Reshaping an antibody Fv against a phage protein

The target is a phage protein from Alphaproteobacteria, or possibly one domain of it: MKAHEHVILEIARERERQIEGEGWTPEHDDEHVDGELAMAAATYAIHAAKGGAHQPGSRPLIWPWDVAWWKPKDPRRDLIRAAALIVAEIERLDRSKADAR

The starting binder is an antibody Fv: VH: EVQLQESGPSLVKPSQTLSLTCSVTGDSLYFYKRSWIRKFPGNKLEYMGYIMVGGHTNYHPSLKSRISITRDTSKNQYYLQLNSVTTEDTATYYCARIEDFYWGQGTSVTVSS VL: DIVLTQSPATLSVTPGDSVSLSCRASQSVREELHWYQQKSHESPRLLIKYASTRVSGIPSRFSGSGSGTDFTLSINSVETEDFGMYFCQQSIKQVLTFGGGTKLEIK

In silico complex, binder last:
């Protein structure tokens, strides 16, 4: 399996963990119609790009939810989390188009 | 320097809509959460809600049925609209970029007949 | 909502005294706790952010400590300009809440 395929599978597993482990179902995600999923993804990606500091005040100020849900780990894990959130937003947009038919 | 300045009426009658404007200078409105906070007589502070990029809003649950926060990025302004006011809405209203602790000067609003 | 309980409600002191103001949260806010001073007819002035980080330009006689649920603002050798209201504020939840305040007044 190519290196990028391993990473894509890792992102898919993180998306499944969000659904099954944290209750981020399609119904839950459909409540985030103002781009929150993309903003959360951007927050993790920016934080990872800055080296993933853990001290108070290191969170980029575009985080859309309770700070309690802001749980950075290390840059690589944060990027996987960001990608999974982008997947969630793409899925939400696709459901929105299907319903508008 | 970043400056936030509230403007609007100082007196509103019960059942009317309170409308306030926050004018922002020295800062682009495009980014960051833009909040409204009020201080009641007796010094109780209440977060009311925010708007951020993408139009995402968050409102205090007790106000959710009556509050609207909007913005106009071309004017570098954002707005509070509070419907169906009562005398309990008498307060000093602040606009704020609260996550990095910028506050406006505040504007006093009295709700009375 | 997270309730922040400040004590004492009023603290009467003589300039030169050292004092501690308490803020207790109803549930953990980690280090997402901030301290403000507010004088009559003024906007809140940030003193301490993230429990213990003093803001640039704030005198070194102000310090903050604590994490989780119990927080303290300390003023070492109160000066006449320090009298006024002091508030804590949490930012762990989207619905921000403030403490009821401690009034620091001259004895």
């Amino acid at each position: 399996m190519k290196a990028h395929e391993h990473v894509i599978l890792e992102i898919a597993r993180e998306r499944e963990r969000q659904i099954e482990g944290e209750g981020w179902t399609p119904e839950h995600d459909d409540e985030h119609v103002d781009g929150e999923l993309a903003m959360a993804a951007a927050t993790y990606a920016i934080h990872a790009a800055k080296g993933g500091a853990h001290q108070p005040g290191s969170r980029p100020l575009i985080w859309p939810w309770d700070v309690a849900w802001w749980k950075p780990k290390d840059p690589r894990r944060d990027l996987i989390r960001a990608a999974a959130l982008i997947v969630a937003e793409i899925e939400r947009l696709d459901r929105s188009k299907a319903d508008a038919r | 320097e970043v400056q936030l300045q509230e403007s609007g009426p100082s007196l509103v009658k019960p059942s009317q809509t309170l409308s306030l404007t926050c004018s922002v200078t020295g800062d682009s409105l495009y980014f960051y959460k833009r909040s409204w906070i009020r201080k009641f007589p007796g010094n109780k502070l209440e977060y009311m809600g925010y708007i951020m990029v993408g139009g995402h809003t968050n409102y205090h649950p007790s106000l959710k049925s009556r509050i609207s926060i909007t913005r106009d990025t071309s004017k570098n302004q954002y707005y509070l609209q509070l419907n169906s006011v009562t005398t309990e809405d008498t307060a000093t209203y602040y606009c704020a970029r609260i996550e990095d602790f910028y506050w406006g000067q505040g504007t006093s609003v009295t709700v009375s007949s | 909502d997270i309730v922040l309980t400040q004590s004492p409600a009023t603290l009467s002191v003589t300039p030169g005294d050292s004092v501690s103001l308490s803020c207790r949260a109803s549930q953990s806010v980690r280090e997402e706790l901030h301290w403000y001073q507010q004088k009559s007819h003024e906007s809140p002035r940030l003193l301490i952010k993230y429990a213990s980080t003093r803001v640039s330009g704030i005198p070194s006689r102000f310090s903050g400590s604590g994490s989780g649920t119990d927080f303290t603002l300390s003023i070492n050798s109160v000066e006449t300009e320090d009298f006024g209201m002091y508030f804590c504020q949490q930012s762990i939840k989207q619905v921000l809440t403030f403490g009821g305040g401690t009034k620091l007044e001259i004895k």

The site combines an acidic patch, D34 and E36, and nearby M39 with a stretch from P56 to W70. That stretch is mostly loop, offering backbone groups, charged R59 and D66, and nonpolar L61, I62 and P64, while V67 and A68 lie in a helix.

Numbering is sequential along each chain. Binder residues are marked heavy-chain or light-chain, and unmarked residues belong to the target. Each mutant is made from, and compared with, the best design so far, called the parent. All structures and outcomes here are computed predictions, and none comes from an experiment.

1. What happens with heavy-chain H56Y in CDR-H2 and light-chain E32T in CDR-L1? Prediction: the mutant scores far below the parent. The original histidine lies against D34 and hydrogen-bonds to E36, while the glutamate rests on V67. The mutant cannot be placed reliably on the target, and neither change can be blamed alone.

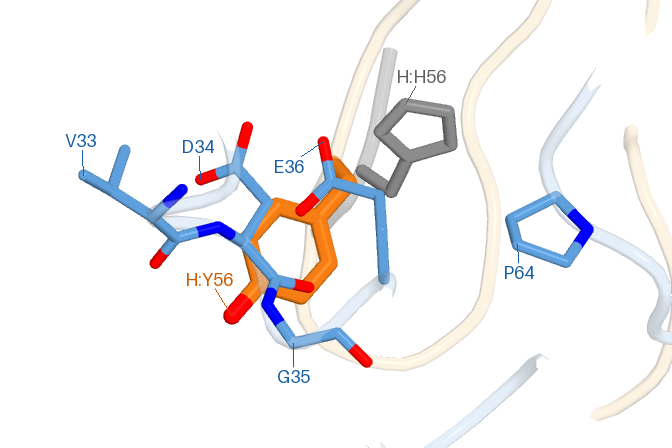
Heavy-chain H56Y is overlaid on the parent's pose near D34, E36 and P64, with the old side chain gray, the new one orange and target residues blue. Dashes in these pictures mark polar contacts in a single prediction; some don't hold up in repeat predictions, and the text doesn't count them.

2. How do heavy-chain M52V in CDR-H2 and light-chain R30I in CDR-L1 fare? Prediction: together they are expected to hurt badly. Methionine sits against I62 and P64, and arginine hydrogen-bonds to the V67 backbone. Shorter, branched replacements may fail to reach these partners, though there is no dependable mutant structure to check.

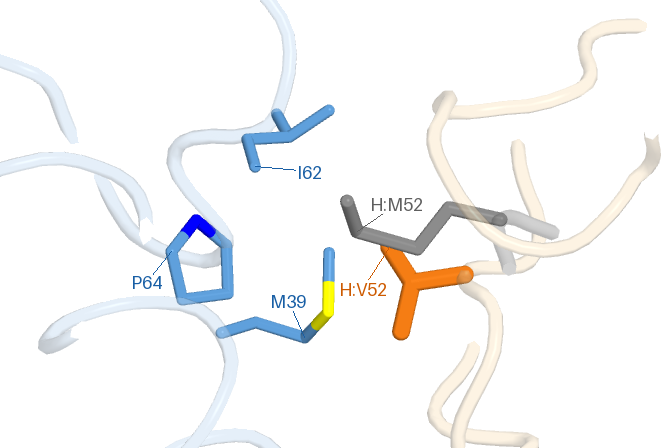
Heavy-chain M52V is shown with M39, I62 and P64.

3. What about heavy-chain H56N alone? Prediction: it scores far below the parent. No convincing binding arrangement emerges. Asparagine can form hydrogen bonds but is shorter than histidine, suggesting that polarity is insufficient without the reach or geometry to engage E36.

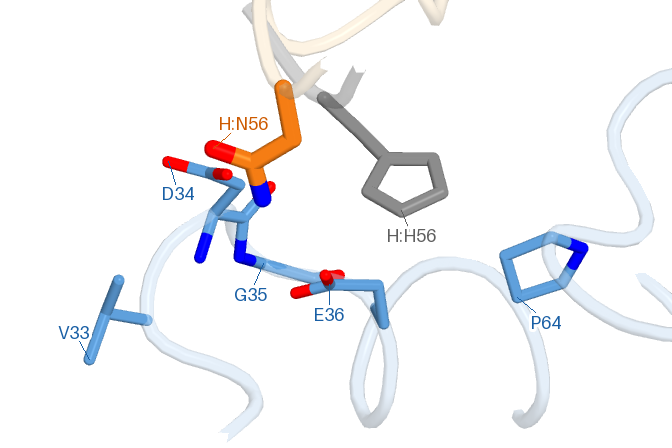
Heavy-chain H56N is overlaid on the parent's pose beside D34, E36 and P64.

4. What does heavy-chain G55R do in CDR-H2? Prediction: it is expected to help, and the mutant becomes the parent. Glycine has no lasting target contact, whereas arginine grazes D34, which heavy-chain H56 no longer rests against. So faint a contact explains little, but a positive charge may suit the acidic patch.

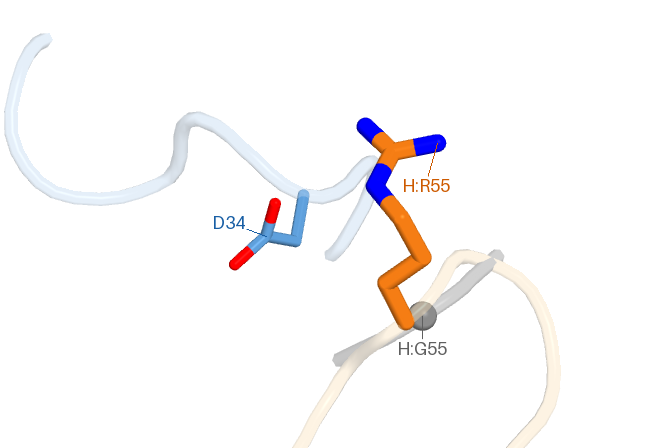
Heavy-chain G55R is shown with D34.

5. What follows from heavy-chain V53L in CDR-H2 with light-chain T53Q in CDR-L2? Prediction: the pair scores above the parent, and both changes are kept. Valine meets only M39, while the longer leucine also reaches D34 and E36. Glutamine hydrogen-bonds to the P56 backbone, where threonine has no stable contact. Heavy-chain F31 gains M39, and heavy-chain K33 meets P64 and shifts its backbone bond from W63 to W65, although light-chain K93 loses its salt bridge to D66. Added reach at either changed position could explain the gain.

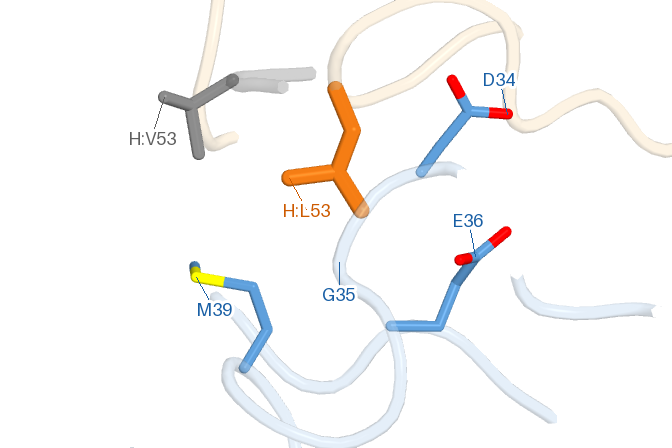
Heavy-chain V53L appears beside D34, E36 and M39.

6. How does the parent respond to heavy-chain E99Y in CDR-H3 and light-chain Y50K in CDR-L2? Prediction: this is expected to hurt greatly. The glutamate forms a salt bridge with R59 and touches L61, and the original tyrosine covers P56 and G57. The mutant's placement is uncertain, but losing a charge pair and a flat ring could both be costly.

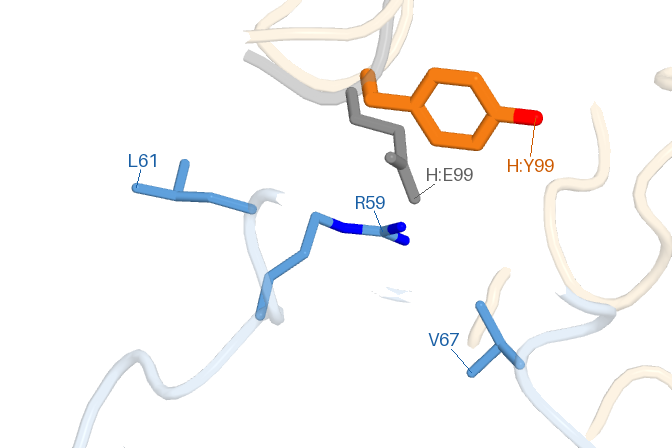
Heavy-chain E99Y is shown with R59, L61 and V67.

7. What if heavy-chain H56K joins light-chain S91G and I92Y in CDR-L3? Prediction: the mutant scores about level with the parent, which stays. Lysine replaces histidine's hydrogen bond to E36 with a salt bridge, plausibly filling the same role, although hydrogen bonding to the P64 backbone is lost. Glycine, like serine, only brushes V67. Tyrosine still lies against V67 and A68 but lacks isoleucine's backbone bond to A68. Gains and losses may cancel.

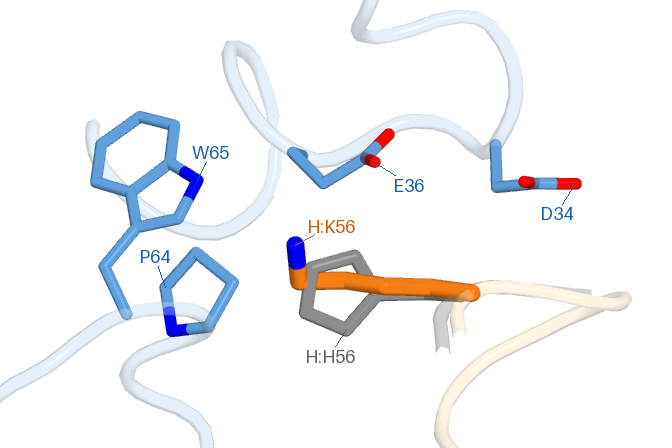
Heavy-chain H56K appears among D34, E36, P64 and W65.

8. Where do heavy-chain Y30N, Y50F and D100F, one in each heavy-chain CDR, leave the design? Prediction: it scores below the parent. Asparagine gives up a faint contact with D34. At heavy-chain position 50, phenylalanine lacks tyrosine's hydroxyl and loses the hydrogen bond to the P64 backbone, while at position 100 it meets L61 as aspartate does. The missing bond is a plausible cost, but it is not tested alone.

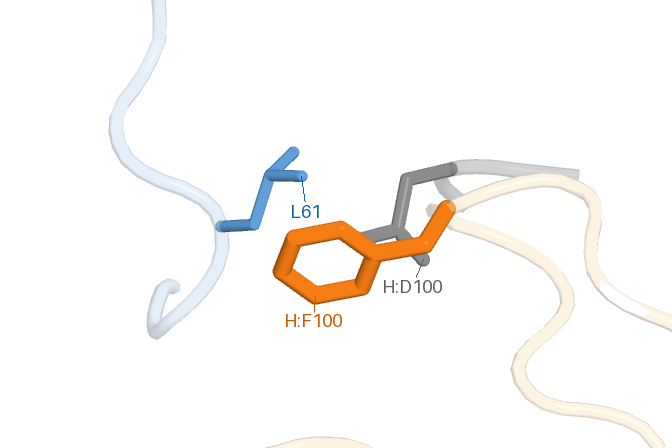
Heavy-chain D100F is shown with L61.

9. What is the effect of heavy-chain K33I in CDR-H1? Prediction: it is expected to hurt severely. Lysine lies along P64 and donates a hydrogen bond to the W65 backbone. An isoleucine side chain cannot make that bond, which may be why the mutant finds no credible fit.

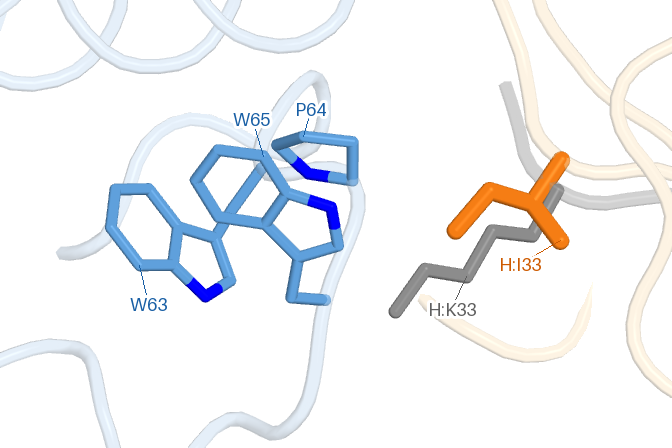
Heavy-chain K33I is overlaid on the parent's pose near W63, P64 and W65.

10. And heavy-chain K33I together with light-chain Q94R in CDR-L3? Prediction: this mutant also scores far below the parent. The glutamine contacts W65 and D66, with a backbone hydrogen bond to the latter. The mutant again lacks a trustworthy placement, and since the heavy-chain change is so damaging alone, little can be learned about the arginine.

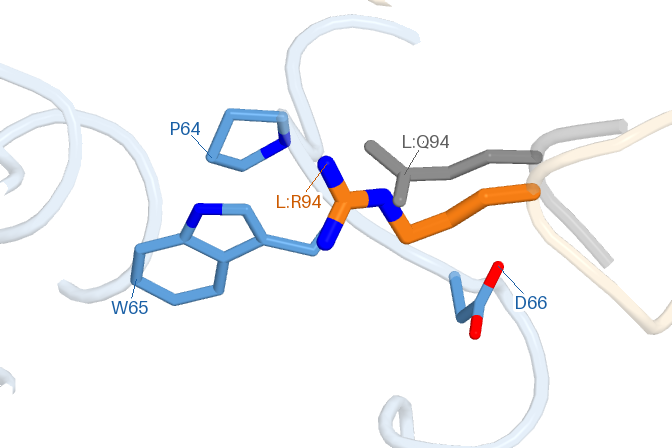
Light-chain Q94R is overlaid on the parent's pose near P64, W65 and D66.

11. What comes of heavy-chain R34W in CDR-H1 with light-chain I92F and K93R? Prediction: the mutant scores above the parent and replaces it, carrying all three changes forward. Phenylalanine preserves the packing and backbone-to-backbone bonds with V67 and A68. The new arginine settles against A68, whereas lysine only skims D66. Heavy-chain position 34 has no persistent target contact before or after. Elsewhere, heavy-chain L53 leaves M39 and light-chain Q94 leaves W65. A closer fit around A68 may contribute, as may an indirect effect of the tryptophan.

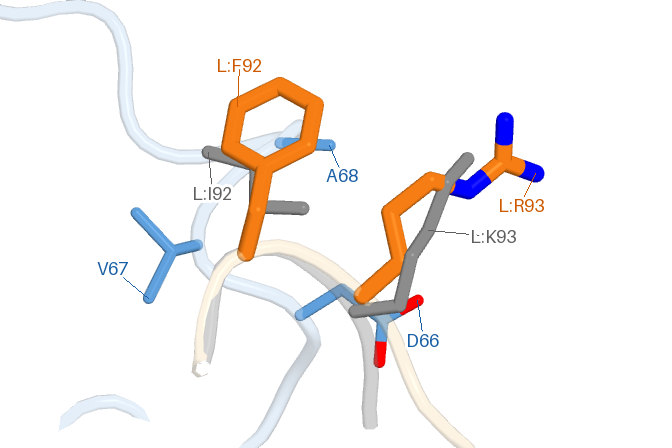
Light-chain I92F and K93R appear with the target's D66, V67 and A68.

12. How does heavy-chain R55N compare? Prediction: it scores below the parent. Asparagine loses arginine's glancing contact with D34. Heavy-chain Y50 also loses its bond to P64, heavy-chain M52 leaves I62, and heavy-chain L53 trades D34 for M39. Arginine has now outscored both glycine and asparagine, consistent with a benefit from its charge or length.

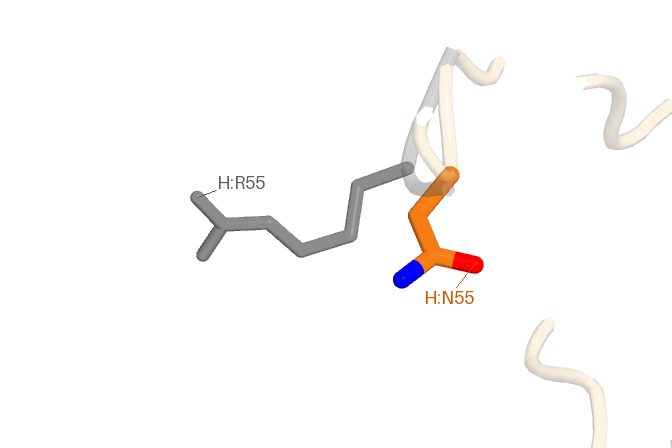
Heavy-chain R55N is shown with the parent overlaid on the mutant's pose and no target residue near enough to draw.

13. What do heavy-chain R55K and light-chain Y50T and R93Y do together? Prediction: they are expected to hurt substantially. In the parent, these positions respectively brush D34, cover P56 and G57, and rest on A68. Lysine conserves the charge, so the light-chain changes may matter more, but without a reliable mutant structure the cause stays open.

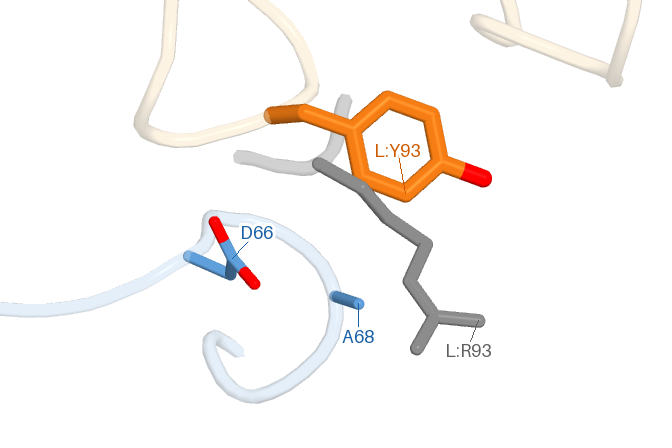
Light-chain R93Y is shown with D66 and A68.

14. What about heavy-chain E99D with light-chain Y50F and Q94T? Prediction: the combination scores below the parent. Aspartate loses the R59 salt bridge and most contact with L61, although light-chain E32 now pairs with R59. Phenylalanine still covers P56 and G57, and threonine adds contact with W65 and a hydrogen bond to D66. The shorter acid may be the cost, along with heavy-chain K33 and Y50 losing their hold on the target's P64.

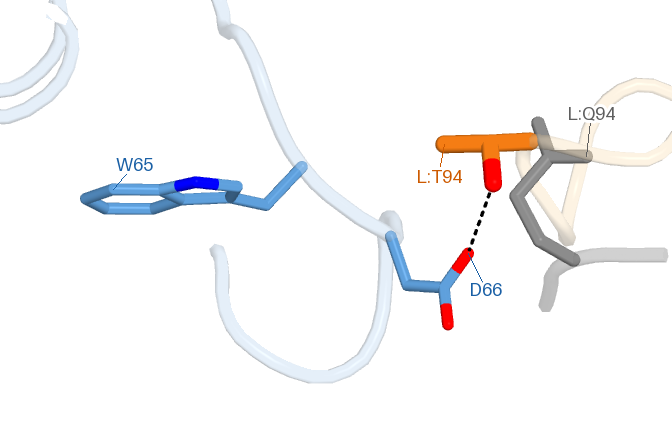
Light-chain Q94T appears beside W65 and D66.

15. How do heavy-chain F31L and Y32T in CDR-H1 fare with light-chain F92R? Prediction: the mutant scores far below the parent. The heavy-chain rings press against M39, I62 and L61, which their smaller replacements scarcely reach. Arginine keeps the backbone bond to V67 but loses packing there and the backbone bond to A68. Thinner nonpolar contact from both chains probably contributes.

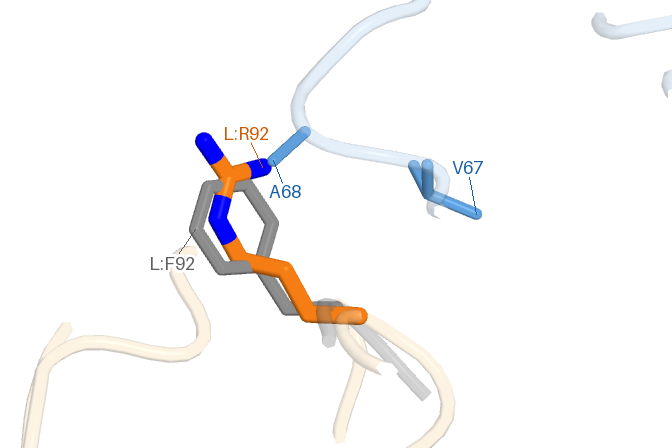
Light-chain F92R is shown with V67 and A68.

16. What results from heavy-chain Y32A with light-chain Y50W? Prediction: the pair is expected to hurt. Alanine gives up tyrosine's contact with L61 and merely grazes I62, while tryptophan maintains contact with P56 and G57. Uncovering L61 seems the likelier cause, though the bulkier tryptophan cannot be cleared.

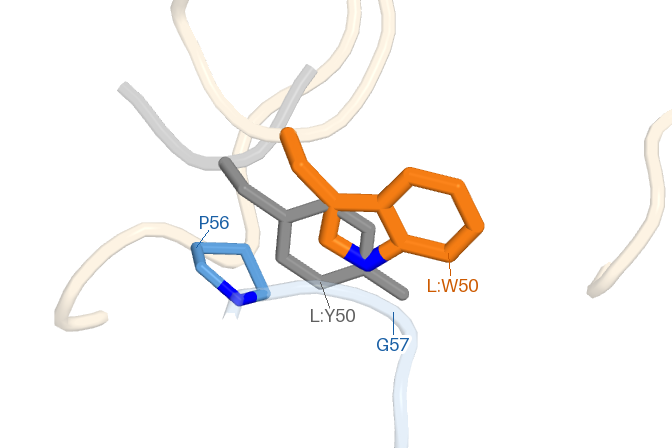
Light-chain Y50W appears beside P56 and G57.

17. What happens with heavy-chain F31Y and Y32F plus light-chain R30M? Prediction: the mutant scores about the same, and the parent is retained. The exchanged rings keep their contacts with M39, I62 and L61, suggesting that the ring matters more than its hydroxyl. Methionine drops arginine's bond to the V67 backbone, a loss that may be minor or offset by heavy-chain K33 bonding to the W63 backbone.

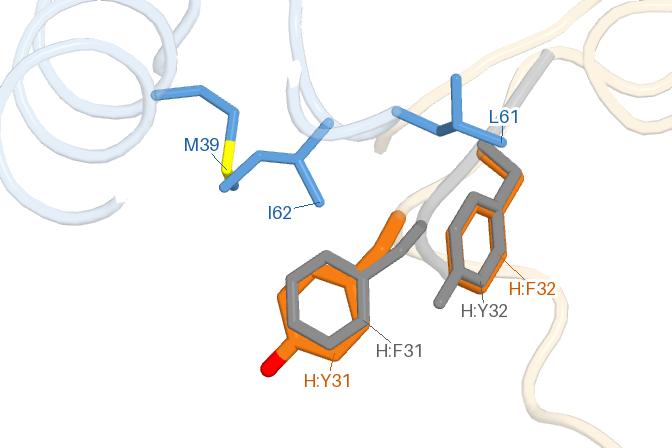
Heavy-chain F31Y and Y32F are shown with the target's M39, L61 and I62.

18. How do heavy-chain L53K and H56F combine with light-chain E32W? Prediction: they are expected to hurt greatly. Lysine trades leucine's E36 contact for M39 and bonds to the D34 backbone, while tryptophan keeps V67 and adds P56. Phenylalanine, however, cannot make histidine's hydrogen bonds to E36 and the P64 backbone, and heavy-chain K33 comes close to the similarly charged R59. Losing a partner for E36 would fit the other results at heavy-chain position 56, though it is not isolated here.

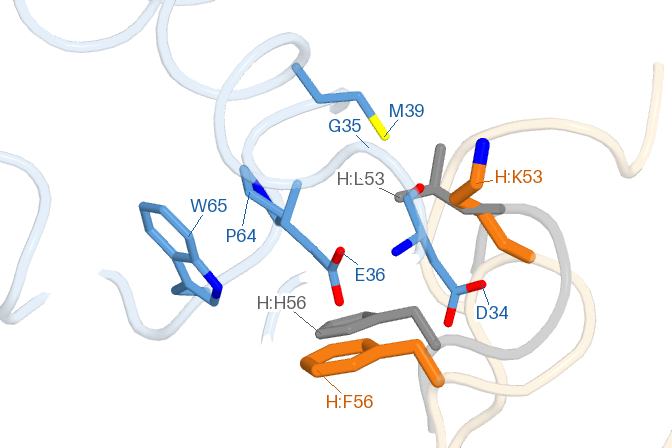
Heavy-chain H56F and L53K appear among the target's D34, E36, M39, P64 and W65.

The best design is mutant 11, which scores far above the start, with a predicted interface of moderate confidence. It carries heavy-chain R34W, V53L and G55R and light-chain T53Q, I92F and K93R: VH: EVQLQESGPSLVKPSQTLSLTCSVTGDSLYFYKWSWIRKFPGNKLEYMGYIMLGRHTNYHPSLKSRISITRDTSKNQYYLQLNSVTTEDTATYYCARIEDFYWGQGTSVTVSS VL: DIVLTQSPATLSVTPGDSVSLSCRASQSVREELHWYQQKSHESPRLLIKYASQRVSGIPSRFSGSGSGTDFTLSINSVETEDFGMYFCQQSFRQVLTFGGGTKLEIK

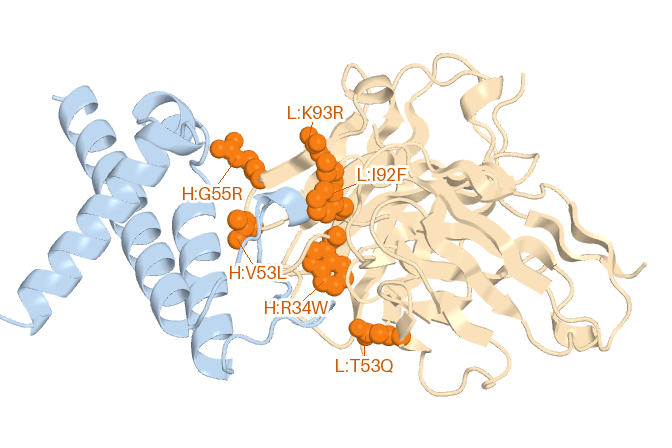
The whole final complex shows the target in pale blue, the binder in pale orange and side chains that differ from the start as orange spheres.

At the acidic patch, the predictions favor arginine at heavy-chain position 55 and a side chain able to reach and bond with E36 at heavy-chain position 56, either histidine or possibly lysine. Along the target loop they favor heavy-chain K33, a long hydrogen-bond donor to the backbone. These preferences have the clearest support, since each position is also changed alone.

Combined changes suggest keeping aromatic rings at heavy-chain positions 31 and 32 against M39, L61 and I62, and at light-chain position 50 over P56 and G57. They also favor the reach of heavy-chain M52 and L53, heavy-chain E99 opposite R59, and heavy-chain Y50 and light-chain Q53 as donors to the target backbone. Around V67 and A68, the preferred arrangement is a large nonpolar residue at light-chain position 92 beside light-chain R93. The predictions generally disfavor shrinking the rings, shortening the acid that meets R59, or removing the donors that engage E36 and the backbone from W63 to W65.